Mutating a nanobody against a thioesterase domain

The target, a thioesterase domain-containing protein from Flavobacteriales: MYTLNIKYIDIGINTLVAKMLVSKKLLQPMGYLHGGATIALAESVGSALSIINLNQNNLNVFNIEISANHIRNVRNGIIFANSKIIHKGEKIHFIKINIYNKHKNIISFCKMTNIIIPKKKI

The starting binder, a nanobody numbered sequentially along its chain: QVQLQESGGGLVQPGGSLRLSCIASGRSLWDFFLGWFRQVPGKERTFVSGIDWKGHQRYYVNSVKGRFTISRDRAKNTVYLQMNSLKPEDTAVYYCAAINFAEFQAYWGQGTQVTVSS

Predicted complex (target, then binder):
């Protein structure tokens, strides 16, 4: 899978903020950021948030559901993902991710569910 | 697969300084984020400061900006947290973490106690 070049810019208690450049390779045929690239940004940032909120070395995080409502098209520039854990259980994280531009206009509303399971012993 | 060993904690008076060290071993840190988290008994572990191992990006929670400085020594596979102007609210167990965001893997040290008290 090709790396999206996501940069993390702020880390909070239950929040994680990242940014990503909208490069030409991420555009769909009409020249707008592909909705799939937006979802990949959201999933990457949300899963990173889950990882930094684990309390043991022997746990894995898997995304089992992600949904997005795409509100605004974008063609270029920097976009931001602001993720927040809405529910933090021992086995489940429910996460909200808002994607927005430099003017703070919402591009997409996203939510996702991650499960927390033990790593396989070797 | 990554082992982390913290050191440098202790008892210090308000306004004092401590330097925490975290030595990493086991695999290359090239793609890792290295950071410090802290935990007060009965509360969740929270982020303090971090650094991209290969880059020059450094991160600080607002409550420590201007007082704490994170750095790394690539030759020694070590991350340092210089803590100046310490306050009683900085009292906690400090944990070193090595995180590979691309692989969704995190490794934690055993913790070192920092106590700021008269």
């Amino acid at each position: 899978m090709y790396t999206l070049n996501i940069k993390y810019i702020d880390i909070g208690i239950n929040t994680l903020v990242a940014k990503m450049l909208v490069s030409k390779k991420l555009l769909q045929p009409m020249g707008y950021l592909h909705g799939g690239a937006t979802i990949a940004l959201a999933e990457s940032v949300g899963s990173a948030l889950s990882i930094i909120n684990l309390n043991q070395n022997n746990l894995n995080v898997f995304n089992i559901e992600i949904s997005a409502n795409h509100i605004r098209n974008v063609r270029n520039g920097i976009i931001f993902a602001n993720s927040k854990i809405i529910h933090k259980g021992e086995k489940i994280h429910f996460i909200k991710i808002n994607i927005y531009n430099k003017h703070k206009n919402i591009i997409s509303f996203c939510k996702m569910t991650n499960i927390i399971i033990p790593k396989k012993k070797i | 697969q990554v082992q982390l060993q913290e050191s440098g904690g202790g008892l210090v008076q308000p306004g004092g300084s401590l330097r925490l060290s975290c030595i990493a071993s086991g695999r290359s840190l090239w793609d890792f984020f290295l950071g410090w988290f802290r935990q007060v008994p009965g509360k969740e572990r929270t982020f303090v400061s971090g650094i991209d191992w290969k880059g020059h990006q450094r991160y600080y929670v607002n409550s420590v900006k201007g007082r704490f400085t994170i750095s790394r020594d690539r030759a020694k596979n070590t991350v340092y947290l210089q803590m100046n102007s310490l306050k009683p609210e900085d009292t906690a167990v400090y944990y070193c973490a090595a995180i590979n965001f691309a692989e969704f893997q995190a490794y934690w040290g055993q913790g070192t106690q920092v106590t700021v008290s008269s």

The target site combines a helix bearing Ser47, Ala48, Ile51 and Ile52, a strand from Tyr8 to Gly12, and a loop from Leu54 to Asn57. The binder's CDR3 loop covers the helix, its CDR2 meets the strand, and its framework reaches the strand, the loop and target Lys88. All structures and binding effects here are computed predictions, not laboratory measurements.

Each step mutates the working design, the best binder so far.

Step 1. What do Phe33 to Trp, Tyr59 to Glu and Phe101 to Tyr do to affinity? Prediction: They reduce it greatly. Beforehand, Phe33 (CDR1) rests on target Ile11, Tyr59 (CDR2) hydrogen-bonds to the target's Tyr8 backbone, and Phe101 (CDR3) lies against target Tyr8, Ala48 and Ile52. The variant has no reliable placement, so the cause is unclear.

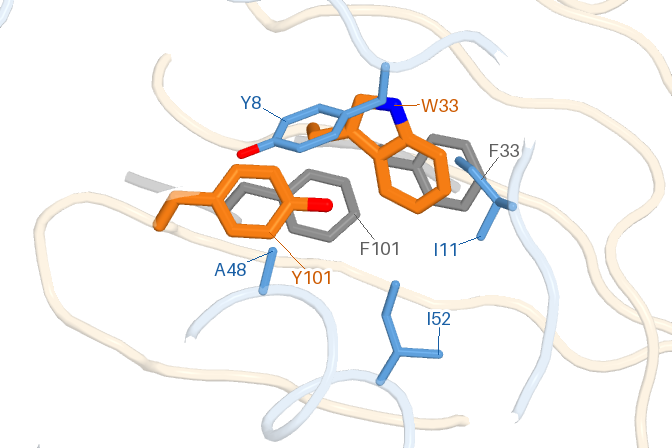
Phe101 to Tyr and Phe33 to Trp near target Tyr8, Ile11 and Ile52, with old side chains gray, new ones orange and target residues blue. Each close-up shows one of several predicted models, with close polar atoms joined by dashes; the text counts only contacts that most of the models share.

Step 2. With Ile99 to Thr and Phe104 to Gly, both in CDR3, is the complex more or less stable? Prediction: Less stable. Position 99 shifts from target Ile52 to Ile51. Phe104 covers target Ser44, Ser47 and Ile51, whereas glycine only grazes the surface. Both mutations remove nonpolar bulk, probably leaving the helix less buried.

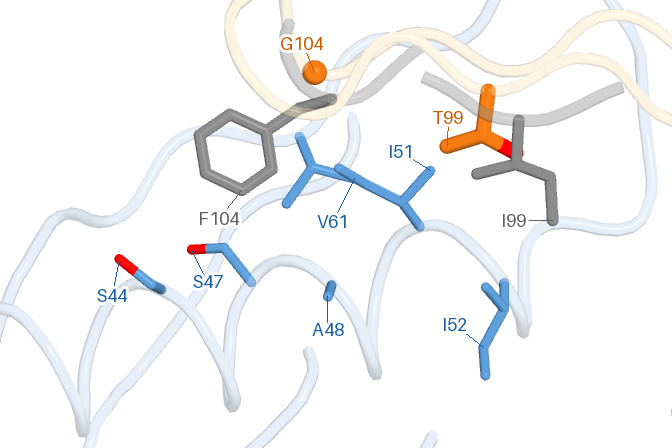
Phe104 to Gly and Ile99 to Thr near target Ser47, Ile51 and Ile52.

Step 3. Would Phe101 to Tyr and Phe104 to Ile make the binder hold on more firmly? Prediction: No, far less firmly. Both original rings lie on the target helix, and the variant finds no dependable pose. Tyrosine's hydroxyl may suit the nonpolar patch poorly, though isoleucine could also contribute.

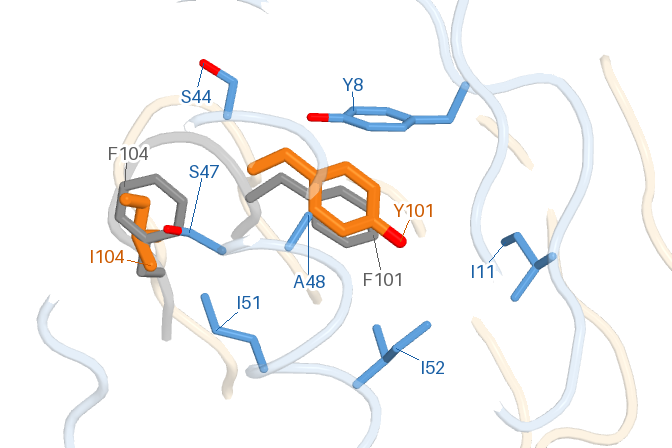
Phe104 to Ile and Phe101 to Tyr near target Tyr8, Ala48 and Ile51.

Step 4. How do Leu34 to Ile and Phe104 to Leu affect affinity? Prediction: They raise it. Position 34, in CDR1, has no consistent target contact either way. Leu104 gives up target Ser44 but keeps Ser47 and Ile51, and binder Trp108 gains a hydrogen bond to the target's Leu54 backbone. Leucine may fit the helix more neatly, although Ile34 could act indirectly. Both mutations enter the working design.

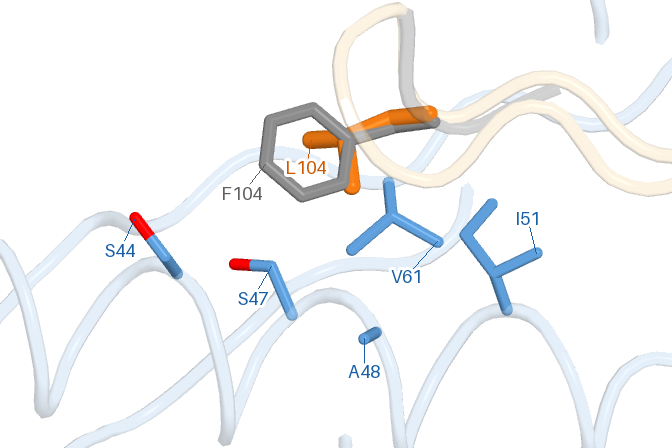
Phe104 to Leu near target Ser44, Ser47 and Ile51.

Step 5. Do Phe33 to Leu, Gln57 to Thr and Ala106 to Thr make the complex more or less stable? Prediction: More stable. Leu33 loosens the contact with target Ile11, while Thr57 (CDR2) newly brushes target Tyr8. In CDR3, Ala106 simply rests on target Ile51; threonine hydrogen-bonds to its backbone, a plausible benefit of a small hydroxyl-bearing side chain. Binder Phe37 also gains target Ile52, while Trp108 loses its bond to target Leu54. All three mutations are carried forward, their shares unresolved.

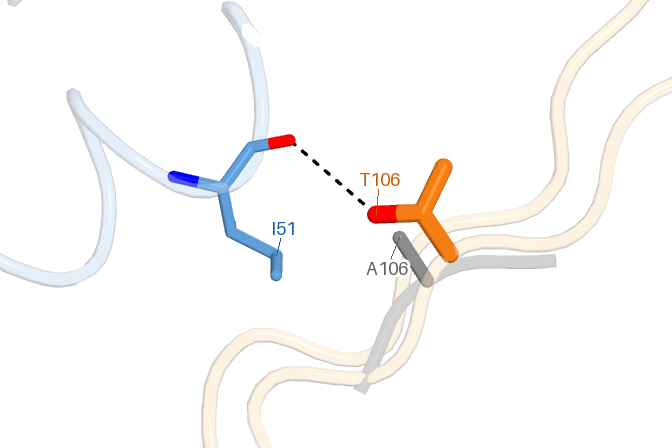
Ala106 to Thr beside target Ile51.

Step 6. With Ile99 to Thr and Tyr107 to Phe, would the binder grip more firmly? Prediction: No, less firmly. Position 99 still meets target Ile52, and CDR3 position 107 still skims target Asn57, but binder Gln105 loses a hydrogen bond to target Lys119. As in step 2, threonine may offer too little nonpolar surface.

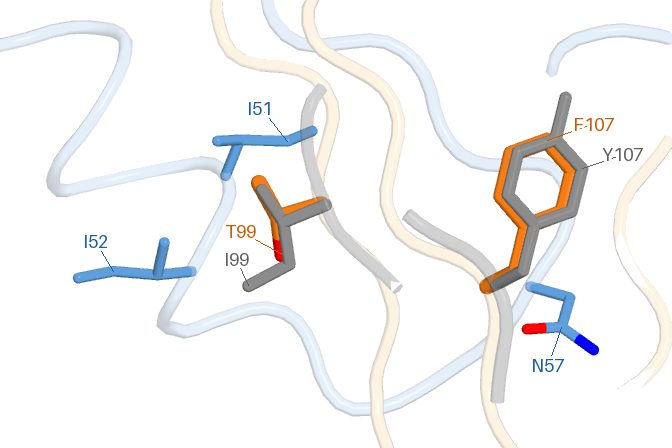
Ile99 to Thr and Tyr107 to Phe near target Ile51, Ile52 and Asn57.

Step 7. What do Tyr59 to Asn and Thr106 to Trp do to affinity? Prediction: They reduce it sharply. In the working design, Tyr59 spans target Tyr8 through Ile11, and both binder residues bond to target backbone. Asparagine may be too short and tryptophan too bulky, but the variant's placement is too uncertain to tell.

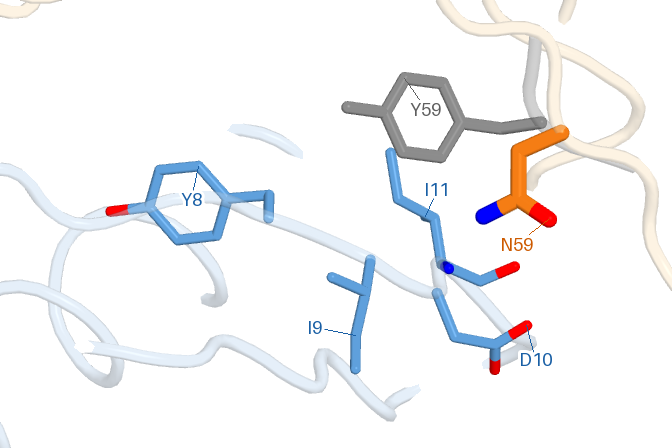
Tyr59 to Asn near target Tyr8 through Ile11, with the variant laid onto the earlier design's pose.

Step 8. With Phe101 to Leu, Leu104 to Met and Thr106 to Phe, is the complex more or less stable? Prediction: Much less stable. All three positions face the target helix, and no trustworthy pose emerges. Phenylalanine cannot offer threonine's hydroxyl to the target's Ile51 backbone, which is one possible explanation.

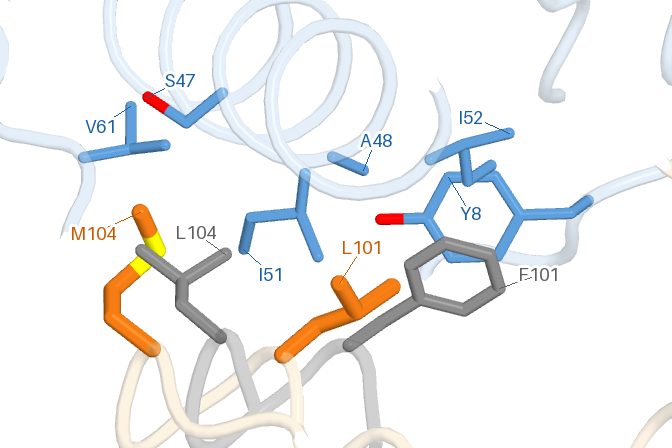
Leu104 to Met and Phe101 to Leu near target Tyr8, Ser47 and Ile51.

Step 9. Would Tyr59 to Ile, Gln105 to Phe and Thr106 to Tyr give a firmer hold? Prediction: No, a far weaker one. Ile59 keeps only target Ile11, losing the backbone bond, and Phe105 (CDR3) loses target Lys119. Tyr106 spreads over target Ile51, Leu54, Asn57, Leu59 and Lys119, exchanging the Ile51 backbone bond for one to Leu59. This broader contact apparently cannot offset the losses.

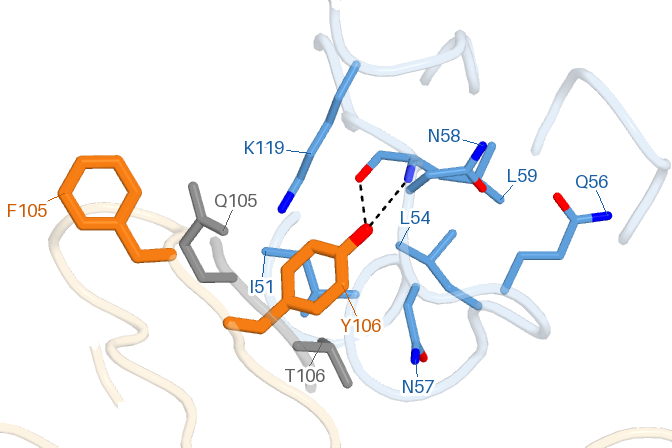
Thr106 to Tyr and Gln105 to Phe near target Ile51, Leu59 and Lys119.

Step 10. How do Phe101 to Leu and Leu104 to Lys affect affinity? Prediction: They reduce it. Leu101 keeps target Tyr8 and Ala48 but trades Ile52 for Ile51. Lys104 keeps target Ile51 and loses Ser47. It gains no salt bridge, so placing its charge beside a nonpolar residue may be costly.

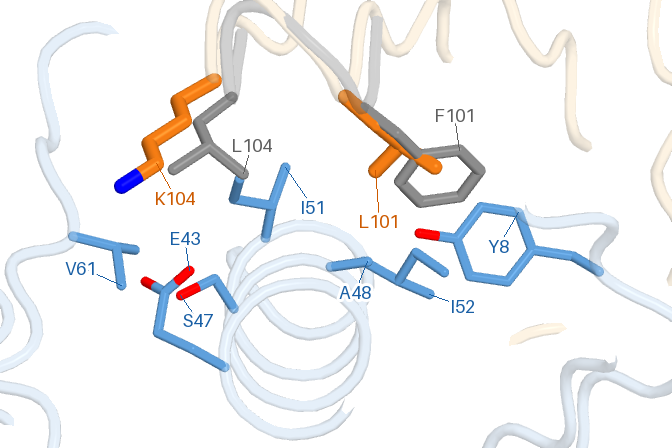
Phe101 to Leu and Leu104 to Lys near target Ser47, Ile51 and Ile52.

Step 11. Do Tyr59 to Ser and Leu104 to Arg leave the complex more or less stable? Prediction: Far less stable. Ser59 retains only target Ile11. Arg104 stays on target Ile51, leaves Ser47 and bonds to the Val61 backbone. That new bond seems poor compensation for an uncovered strand and an added charge.

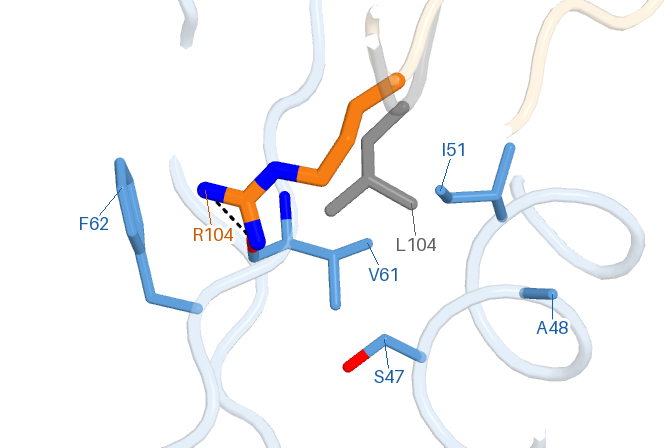
Leu104 to Arg near target Ser47, Ile51 and Val61.

Step 12. With Leu33 to Tyr, Phe101 to Tyr and Leu104 to Phe, would the binder hold more firmly? Prediction: No, much less firmly. The original residues touch target Ile11 lightly and cover the helix; the variant cannot be placed reliably. Steps 1 and 3 share both Tyr101 and this outcome, suggesting that its hydroxyl is unwelcome near target Ala48 and Ile52.

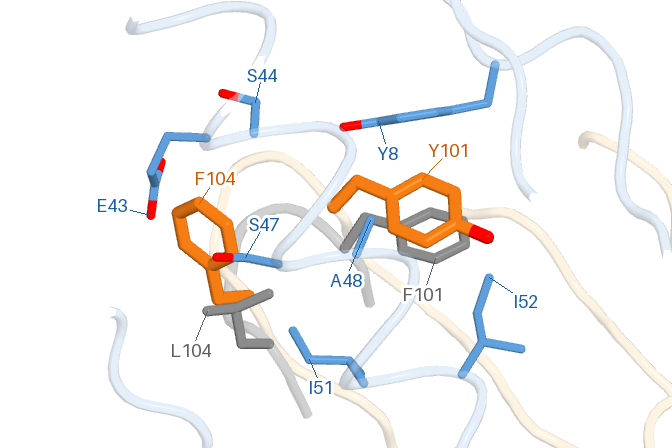
Phe101 to Tyr and Leu104 to Phe near target Ala48, Ile51 and Ile52.

Step 13. What do Ile99 to Leu, Phe101 to Met and Leu104 to Phe do to affinity? Prediction: They leave it about the same. Leu99 eases away from target Ile52, while Met101 adds target Leu16 and Phe104 adds target Ala48. Binder Glu44 and Arg45 gain contacts with the target loop, but Gln105 loses its bond to target Lys119. These nonpolar exchanges appear to balance out, and none is kept.

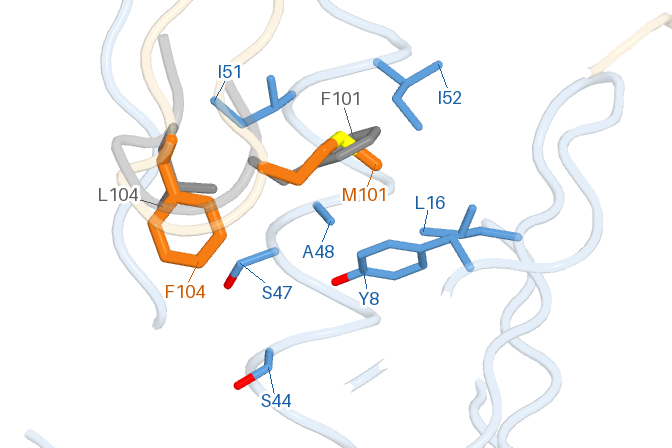
Phe101 to Met and Leu104 to Phe near target Leu16, Ala48 and Ile51.

Step 14. With Thr57 to Val and Tyr59 to Asp, is the complex more or less stable? Prediction: Much less stable. Val57 loses a faint contact with target Tyr8, and binder Gln105 again loses target Lys119. Asp59 gives up tyrosine's packing and backbone bond and sits close to target Asp10, where the negative charges probably repel.

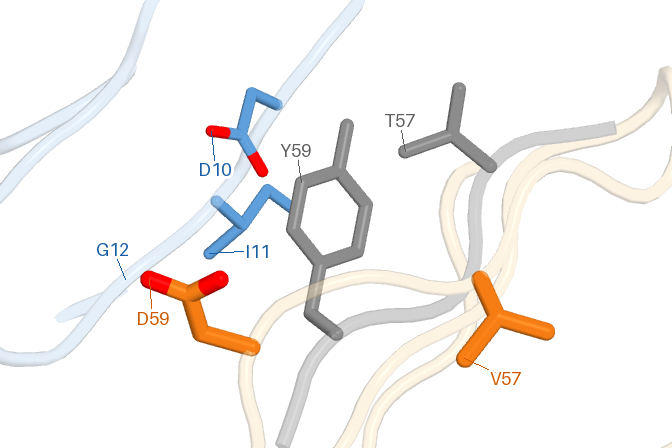
Tyr59 to Asp and Thr57 to Val near target Asp10, Ile11 and Gly12, with the old binder laid onto the new pose.

Step 15. Would Phe101 to Trp and Gln105 to Ile tighten the binder's hold? Prediction: No, they loosen it. Trp101 keeps the phenylalanine's partners and adds target Ile11. Ile105 cannot hydrogen-bond through its side chain and only grazes target Ile51 and Lys119. The larger ring may crowd the patch, but the contacts do not settle the cause.

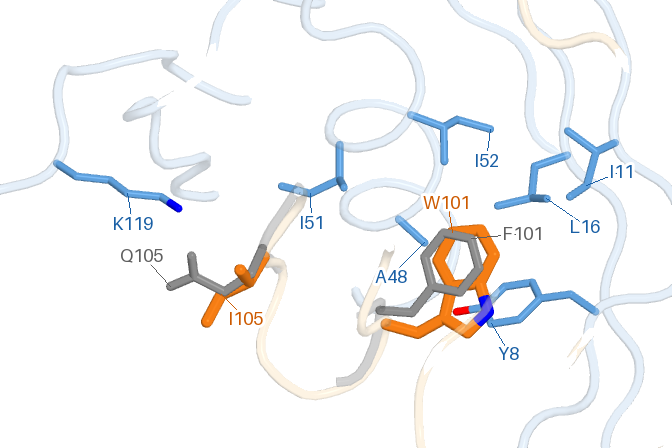
Phe101 to Trp and Gln105 to Ile near target Tyr8, Ile11 and Lys119.

Step 16. How do Phe101 to Leu and Gln105 to Glu affect affinity? Prediction: They raise it. Leu101 preserves the contacts with target Tyr8, Ala48 and Ile52. Glu105 has no lasting target contact, so a salt bridge to Lys119 cannot explain the gain. Elsewhere, binder Glu44 meets target Asn55, binder Arg45 hydrogen-bonds to target Asn57, and binder Val61 rests on target Ile13. The binder may seat better overall, although Leu101 also appears in the weaker variants of steps 8 and 10. Both mutations are kept.

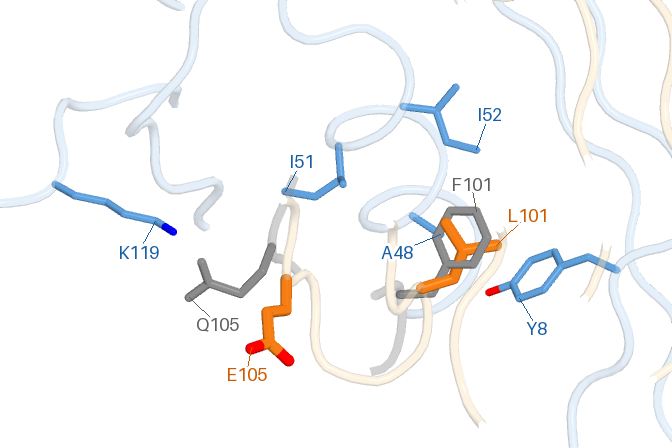
Phe101 to Leu and Gln105 to Glu near target Tyr8, Ile52 and Lys119.

The best design overall combines steps 4, 5 and 16: QVQLQESGGGLVQPGGSLRLSCIASGRSLWDFLIGWFRQVPGKERTFVSGIDWKGHTRYYVNSVKGRFTISRDRAKNTVYLQMNSLKPEDTAVYYCAAINLAELETYWGQGTQVTVSS

It is predicted to bind far better than the starting nanobody, with a confidently modelled interface.

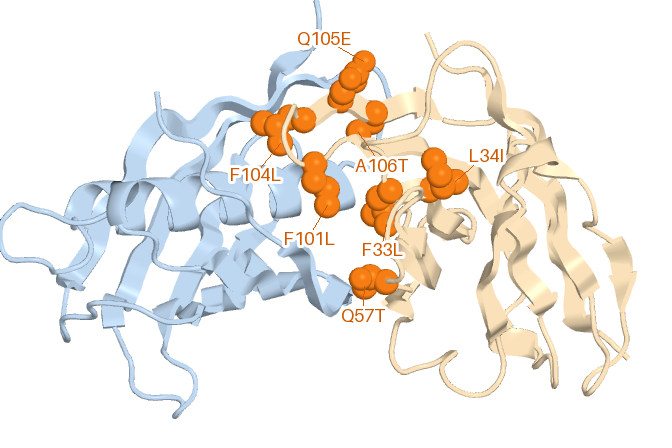
The final complex, with the target pale blue, the binder pale orange and side chains that differ from the start as orange spheres.

What does this target want? Every step combines mutations, so individual preferences remain inferences. On the strand, the predictions favor binder Tyr59, whose ring covers target Tyr8 through Ile11 while the residue bonds to the backbone; every variant replacing it fares far worse. On the helix, they favor moderate nonpolar side chains, especially binder Leu101 and Leu104, with Ile99 retained. They also favor a small Thr106, which packs against target Ile51 in the final model.

The binder's framework completes the modelled interface: nonpolar Phe37, Phe47 and Val61 cover target Ile52, Ile11 and Ile13, Glu44 forms a salt bridge with target Lys88, and Arg45 and Trp108 engage the target loop.

In the binder, the predictions argue against tyrosine and perhaps tryptophan at 101, threonine at 99, glycine or positive charge at 104, aromatic rings at 106, and negative charge facing target Asp10.